Student: The target is human nucleolar MIF4G domain-containing protein 1 (NOM1): KKHVKGLLNRLSEPNMASISGQLEELYMAHSRKDMNDTLTSALMGACVTASAMPSRLMMEHVLLVSILHHTVGIEVGAHFLEAVVRKFDAIYKYGSEGKECDNLFTVIAHLYNFHVVQSLLIFDILKKLIGTFTEKDIELILLMLKNVGFSLRKDDALSLKELITEAQTKASGAGSEFQDQTRIRFMLETMLALKNND

The starting antibody Fv is: VH: QVQLVQSGAEVKKPGSSVKVSCKASGYTFDSYTMHWVRQAPGQGLEWIGRIIPIFDTANYNQKFKGRATITADKSTSTAYMELSSLRSEDTAVYYCARDRLYSGSYFDYWGQGTLVTVSS VL: QIQLTQSPSSLSASVGDRVTITCSASSSVHYMYWYQQKPGKAPKAWIYYASSLESGVPSRFSGSGSGTDYTLTISSLQPEDFATYYCQQYHRYPLTFGGGTKVEIK

Predicted complex (target, then binder):
Amino acid sequence: KKHVKGLLNRLSEPNMASISGQLEELYMAHSRKDMNDTLTSALMGACVTASAMPSRLMMEHVLLVSILHHTVGIEVGAHFLEAVVRKFDAIYKYGSEGKECDNLFTVIAHLYNFHVVQSLLIFDILKKLIGTFTEKDIELILLMLKNVGFSLRKDDALSLKELITEAQTKASGAGSEFQDQTRIRFMLETMLALKNND
Amino acid sequence: QVQLVQSGAEVKKPGSSVKVSCKASGYTFDSYTMHWVRQAPGQGLEWIGRIIPIFDTANYNQKFKGRATITADKSTSTAYMELSSLRSEDTAVYYCARDRLYSGSYFDYWGQGTLVTVSS
Amino acid sequence: QIQLTQSPSSLSASVGDRVTITCSASSSVHYMYWYQQKPGKAPKAWIYYASSLESGVPSRFSGSGSGTDYTLTISSLQPEDFATYYCQQYHRYPLTFGGGTKVEIK
Repeated sequence: KKHVKGLLNRLSEPNMASISGQLEELYMAHSRKDMNDTLTSALMGACVTASAMPSRLMMEHVLLVSILHHTVGIEVGAHFLEAVVRKFDAIYKYGSEGKECDNLFTVIAHLYNFHVVQSLLIFDILKKLIGTFTEKDIELILLMLKNVGFSLRKDDALSLKELITEAQTKASGAGSEFQDQTRIRFMLETMLALKNND
Repeated sequence: QVQLVQSGAEVKKPGSSVKVSCKASGYTFDSYTMHWVRQAPGQGLEWIGRIIPIFDTANYNQKFKGRATITADKSTSTAYMELSSLRSEDTAVYYCARDRLYSGSYFDYWGQGTLVTVSS
Repeated sequence: QIQLTQSPSSLSASVGDRVTITCSASSSVHYMYWYQQKPGKAPKAWIYYASSLESGVPSRFSGSGSGTDYTLTISSLQPEDFATYYCQQYHRYPLTFGGGTKVEIK
């Protein structure tokens, strides 16, 4: 509703505890379905735009989801994550020229960093991007690794090693299909630096 | 109401294959990962693999890779698990189970189970 | 793979007893999940995020732990609590379960 949207518009790190507390009170006063629908709609509207969103601001919105997910209930994160994944699939399959796809990808990265989702989801997504291996996929892989690469290594170094091997294999078979090999090389260098910077 | 309804019990000969179905209702099927877990008589639970229907991607426990095939039909909201080259040690109750989050949490709803008996 | 070792494998207890079940992981995990299973039935989600009770689970149940060592505790055992309890990790593929702890009437 307008009240939820107003709270999100004022959200910042210093007022996070106050804003989350007010939202918890609204959850107690209204139906969980209505609150989940309203909150998810407002968050998607704020975070998933055609414009690039500042990393700190995005992170603050996703941190709020993580807080409510753990304090109000798992359904908060589940409802938001369902919307994010469905929107990402639609944008990825049918294309978007704006920053919507990048913003959604960054939301997923923050959900992992704030413990709403686990590393296995991130690896599943990265494996899919490596499998399709387009220029857009390479840029999304780099975006994800920038945001969560060290956390992935900390959580599951073995799965990261397997991912790198799969990427190396795919890159060796893709040489003539790309006009510019520089981004493929940079991706592989980034992955190897991440593995070796133990 | 979330429901997972599985196909009926099957008796199979060694060397054959079985395909178990799991029809989902009461939620958006392709937005949740579906897992398959089995339980041999008197034994514990063993994860077989899972499918993410919206991406149509499957991941398997290495123990079953090469023998298990997990698929989903989004139009009928039905997941399938096929196990080939059956042996007597594959005798078990096979469950489908929904992941509470899209992927990476726990299984909040389980099918009723499908007993598969492998005997000559 | 991450092995989960439950202890004890079975126990006999009287109504009213305090019961503690442990689950030890071969490497650190973020969260532990617990299921209750009665004979002839599918498992039921019981505890998630190591300590959060699933809807409908009585408050006499609690979960605790972090890293590699997790517990499920029943503060005062009731007749309906006689079942097998399984822990489960979702940190790394393959997903694995503990061997189970069967709680029986003494």

All structures and binding outcomes here are computed predictions, not measurements.

Numbering each chain sequentially, what do light Y90D and light H91Y do to affinity?

Tutor: They reduce predicted affinity sharply. Light Y90 rests against target L120, whereas the aspartate meets target Q118. The tyrosine at light 91 still hydrogen-bonds to target D155 but loses the histidine's packing there. Replacing a ring with a charge beside a leucine is plausibly costly, though either mutation could be responsible.

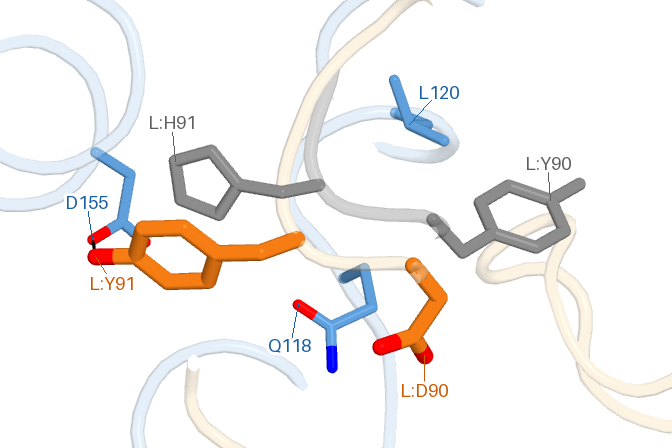
Light Y90D and H91Y, with old side chains gray, new ones orange, and target Q118, L120 and D155 blue. Only one of the repeated predictions is pictured each time, with dashes for its possible hydrogen bonds; the description keeps to bonds found in a majority of the models.

Student: Suppose someone swaps in heavy T33A and heavy L101I. Is that an upgrade?

Tutor: Yes, a predicted upgrade, and this mutant becomes the parent sequence. Heavy 33 has no stable target contact either way. Heavy L101 lies against target H69, I74 and A78, while isoleucine only grazes target L121. Elsewhere, heavy F55 gains packing with target L121 and heavy N59 a hydrogen bond to target D124, so the benefit may be indirect.

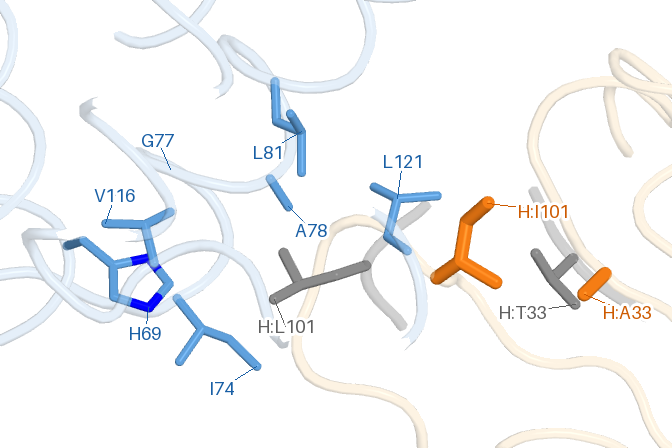
Heavy T33A and L101I, with target H69, I74, A78 and L121.

Student: Does a mutant with heavy I101L and light L95Y bind better or worse than the parent sequence?

Tutor: Far worse; modelled binding drops. The leucine regains target H69, I74 and A78, and light Y95 presses on target L120, which light L95 only brushes. However, heavy Y102 loses target A78 and E82. The larger ring at light 95 may shift the fit unfavorably.

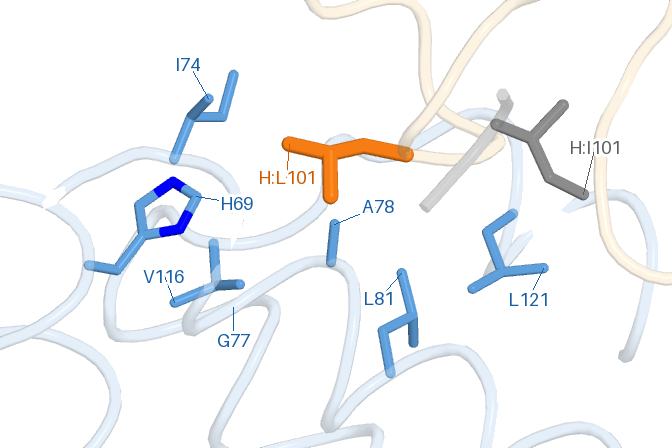
Heavy I101L, with target H69, I74, A78 and L121.

Student: What happens to affinity with heavy I101L and heavy G104H?

Tutor: It is predicted to fall. Heavy G104 just grazes target Q118, while histidine lies against target H115 and hydrogen-bonds to its backbone. The leucine only skims target L81 and V85, and heavy N59 loses its bond to target D124. Replacing glycine may restrict the CDR-H3 loop, but this pair cannot establish that.

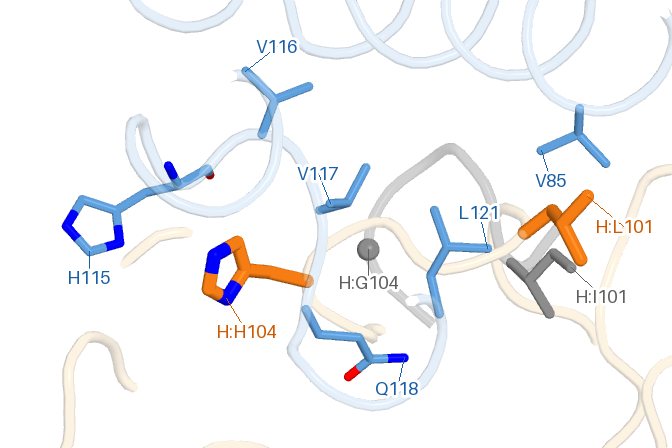
Heavy I101L and G104H, with target V85, H115, Q118 and L121.

Student: Would heavy I101L alone be an upgrade?

Tutor: No, a predicted downgrade. A faint contact with target L121 gives way to faint ones with target A78 and L81. Heavy F55 loses target L121, and heavy N59 loses target D124. With heavy A33 present, isoleucine is preferred, perhaps because its branching near the backbone helps position the loop.

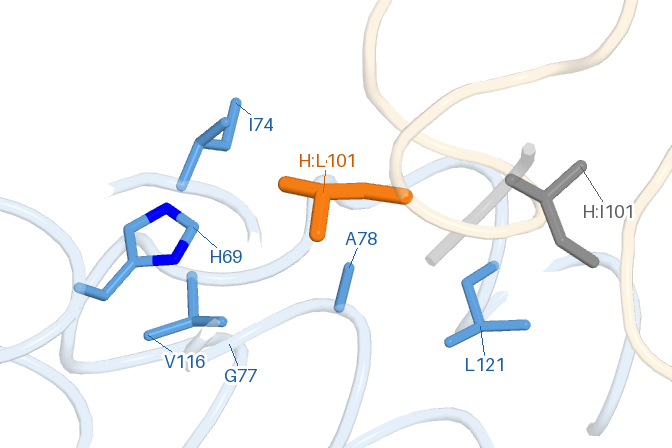
Heavy I101L, with target I74, A78 and L121.

Student: I'm considering heavy S31W with light Y49T. Is binding better or worse?

Tutor: Much worse, by prediction. Heavy S31 hydrogen-bonds to target E82 and R86, whereas tryptophan only packs against them. Light Y49 bonds to target H69 and touches I74, while threonine makes no lasting contact. Both mutations remove hydrogen bonds, and either could drive the drop.

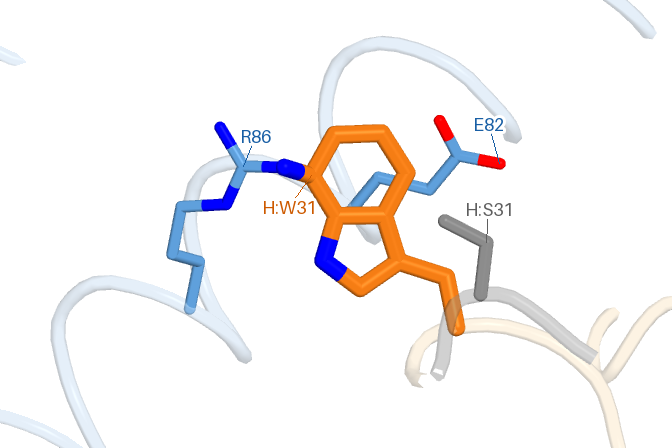
Heavy S31W, with target E82 and R86.

Student: How do heavy N59K and light Y90Q affect affinity?

Tutor: They lower computed affinity. Heavy 59 gives up its hydrogen bond to target D124 and puts a positive charge near target K127, which probably repels it. At light 90, tyrosine's packing against target L120 dwindles to glancing contacts with target Q118 and L120.

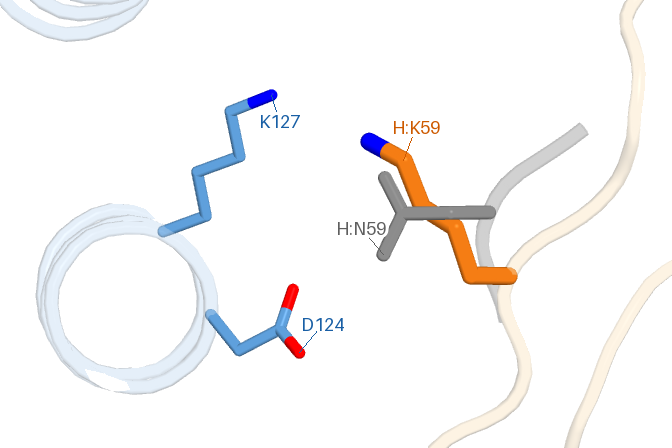
Heavy N59K, with target D124 and K127.

Student: Suppose heavy T57Y and heavy I101L go in together. Is that an upgrade?

Tutor: Yes, expected binding improves, and both enter the parent sequence. Heavy T57 hardly reaches target K128, but tyrosine spreads across target D124, K127 and K128. Heavy 101 now sits more firmly against target L121. Since I101L alone is unfavorable, the credit goes to the tyrosine, whose ring probably suits the long hydrocarbon stems of those lysines.

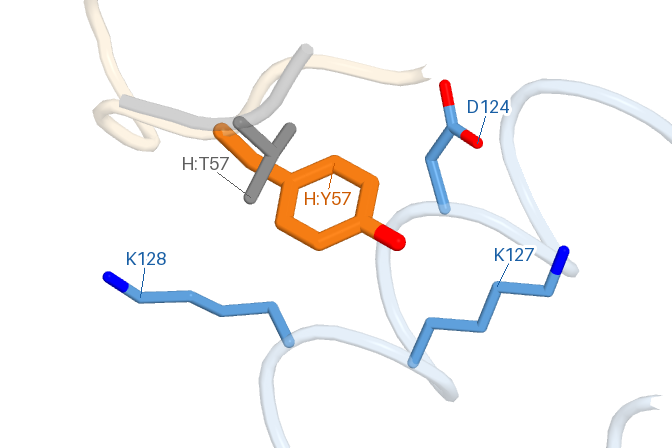
Heavy T57Y, with target D124, K127 and K128.

Student: Does heavy D30E with heavy Y57T bind better or worse than that parent sequence?

Tutor: Far worse, in the prediction. Heavy 30 keeps its salt bridge to target R86, but the threonine retains only a slight touch on target K128. Heavy I52 and N59 also lose target D124. Lost packing is a likely cause, although the longer glutamate may contribute.

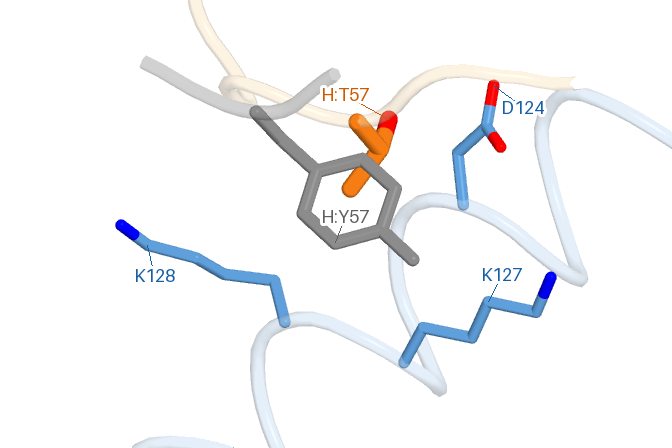
Heavy Y57T, with target D124, K127 and K128.

Student: What do heavy Y57I, light H30N and light Y49D do to affinity?

Tutor: They leave predicted affinity about the same, so the parent sequence stays. Isoleucine still covers target D124 and K128, though not K127. Light N30 keeps the hydrogen bond to target D155 without the packing, and light D49 loses target H69 and I74. Those light Y49 contacts seem dispensable here, unless other changes compensate.

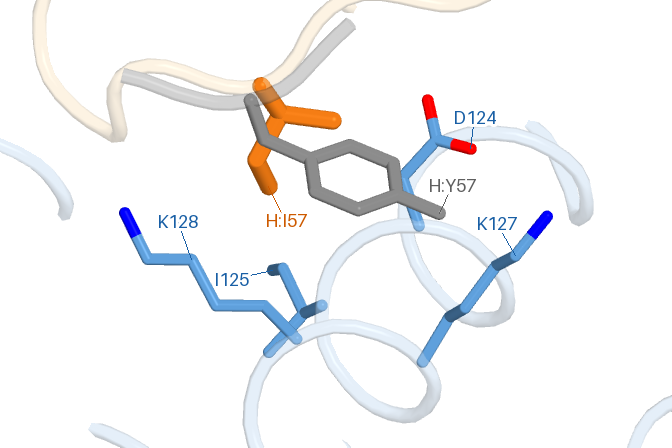
Heavy Y57I, with target D124, I125, K127 and K128.

Student: Would heavy Y57T with light H91S be an upgrade?

Tutor: No, a modelled downgrade. Threonine holds target D124 but no longer packs against the two lysines. Light H91 bonds to the backbone of target D155, whereas serine merely brushes target S119 and L120. Both replacements may be too short to preserve the fit.

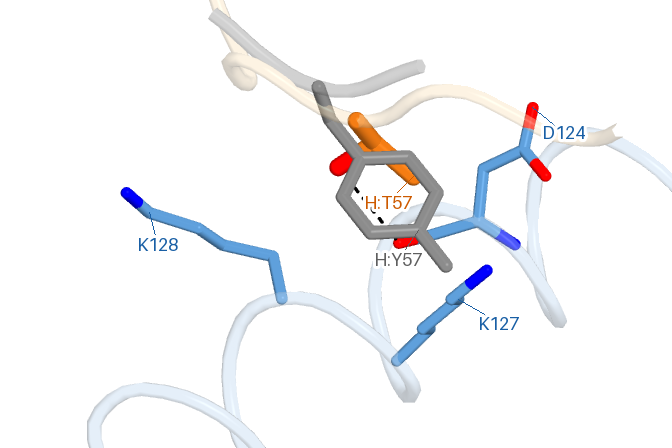
Heavy Y57T, with target D124, K127 and K128.

Student: I'm weighing a mutant with heavy Y27G, Y57I and Y102F. Does it bind better or worse?

Tutor: Predicted binding is slightly better, and all three join the parent sequence. Heavy 27 has no persistent target contact before or after, and the isoleucine keeps target D124 and K128. Heavy 102 retains target L81 and V85 while trading A78 and E82 for L121. Dropping the hydroxyl may suit this hydrophobic patch, but the small gain cannot be assigned to one mutation.

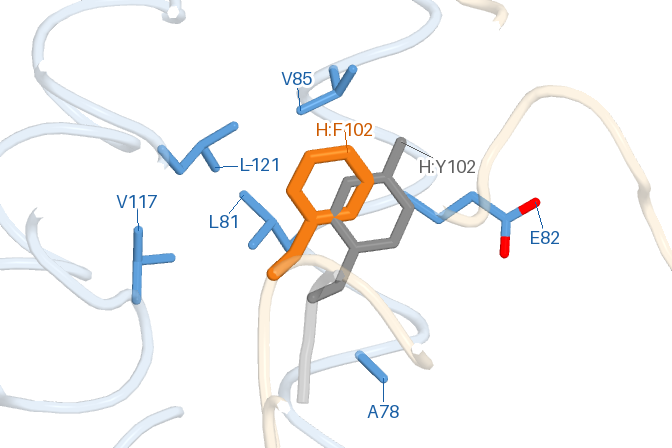
Heavy Y102F, with target A78, L81, E82, V85 and L121.

Student: What is the effect of heavy I54R and heavy F102Y on affinity?

Tutor: They are expected to reduce it. Heavy I54 nestles against target V85, R86 and D89. Arginine forms a salt bridge with D89 but brings its positive charge close to R86, which loses its own bridge to heavy D30. The tyrosine exchanges target V85 and L121 for A78 and E82. Repulsion and poorer hydrophobic packing may outweigh the new bridge.

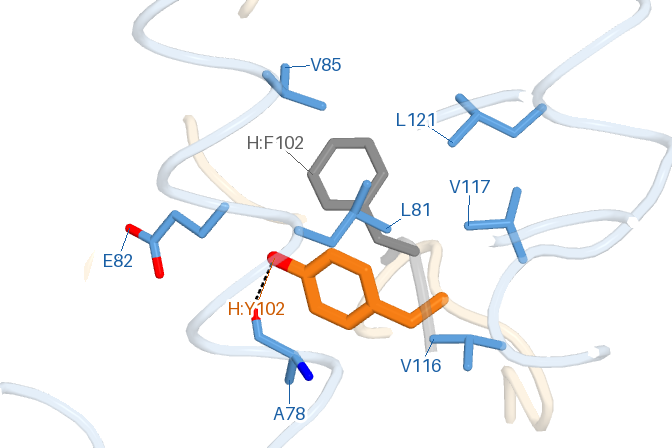
Heavy F102Y, with target A78, L81, E82, V85 and L121.

Student: Suppose heavy F102Y comes with heavy Y106W. Is that an upgrade?

Tutor: No, the prediction is more of a wash, and the parent sequence stands. The tyrosine keeps target L81 and moves from V85 and L121 to H69, I74, A78, V116 and V117. Heavy 106 loses its contact with target I74. The gains and losses may cancel.

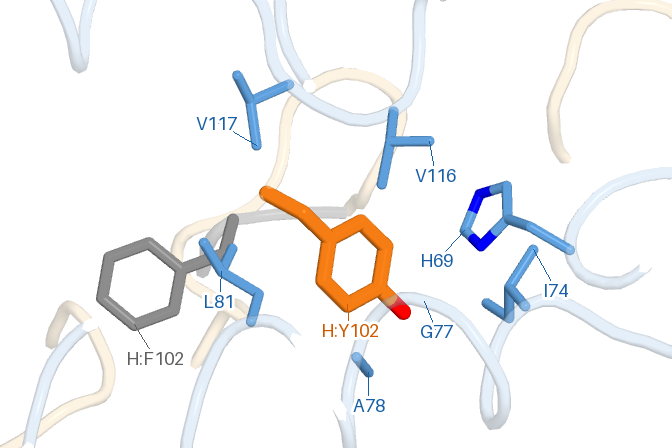
Heavy F102Y, with target H69, I74, A78, L81, V116 and V117.

Student: Which design is best overall?

Tutor: The one carrying heavy Y27G, T33A, T57I and Y102F, which is predicted to bind far better than the start: VH: QVQLVQSGAEVKKPGSSVKVSCKASGGTFDSYAMHWVRQAPGQGLEWIGRIIPIFDIANYNQKFKGRATITADKSTSTAYMELSSLRSEDTAVYYCARDRLFSGSYFDYWGQGTLVTVSS VL: QIQLTQSPSSLSASVGDRVTITCSASSSVHYMYWYQQKPGKAPKAWIYYASSLESGVPSRFSGSGSGTDYTLTISSLQPEDFATYYCQQYHRYPLTFGGGTKVEIK

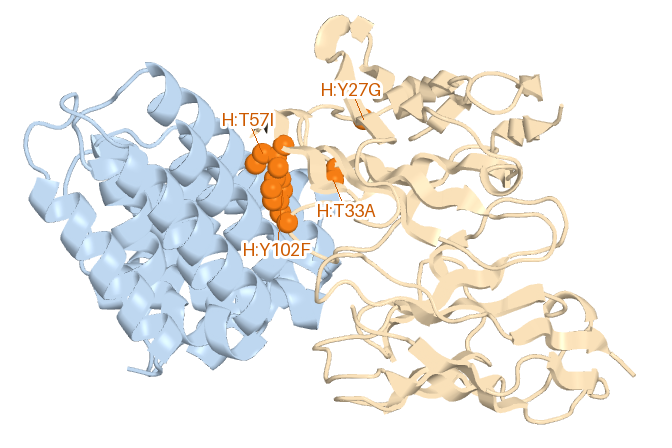
The final complex, with the target pale blue, the binder pale orange, and side chains that differ from the start as orange spheres.

Student: What does this target want from a binder?

Tutor: The predictions favor tyrosine or isoleucine over threonine at heavy 57, against target D124 and K128. They support an aromatic ring at heavy 102 near target L81, and isoleucine at heavy 54. Isoleucine also beats leucine at heavy 101 in the one direct comparison, although the best design carries leucine.

Around this packing, the favored designs keep polar partners: acidic heavy D30 for target R86, small heavy S31 for target E82, and heavy R50, heavy N59 and light Y93 for target D124. Light Y90 covers target L120, while light H91 and R92 engage target D155 and D156.

The predictions discourage positive charge at heavy 54 or 59, extra bulk at heavy 31, heavy 104 or light 95, and smaller polar residues at light 90 or 91. Each of those warnings comes from paired mutations, so it remains tentative.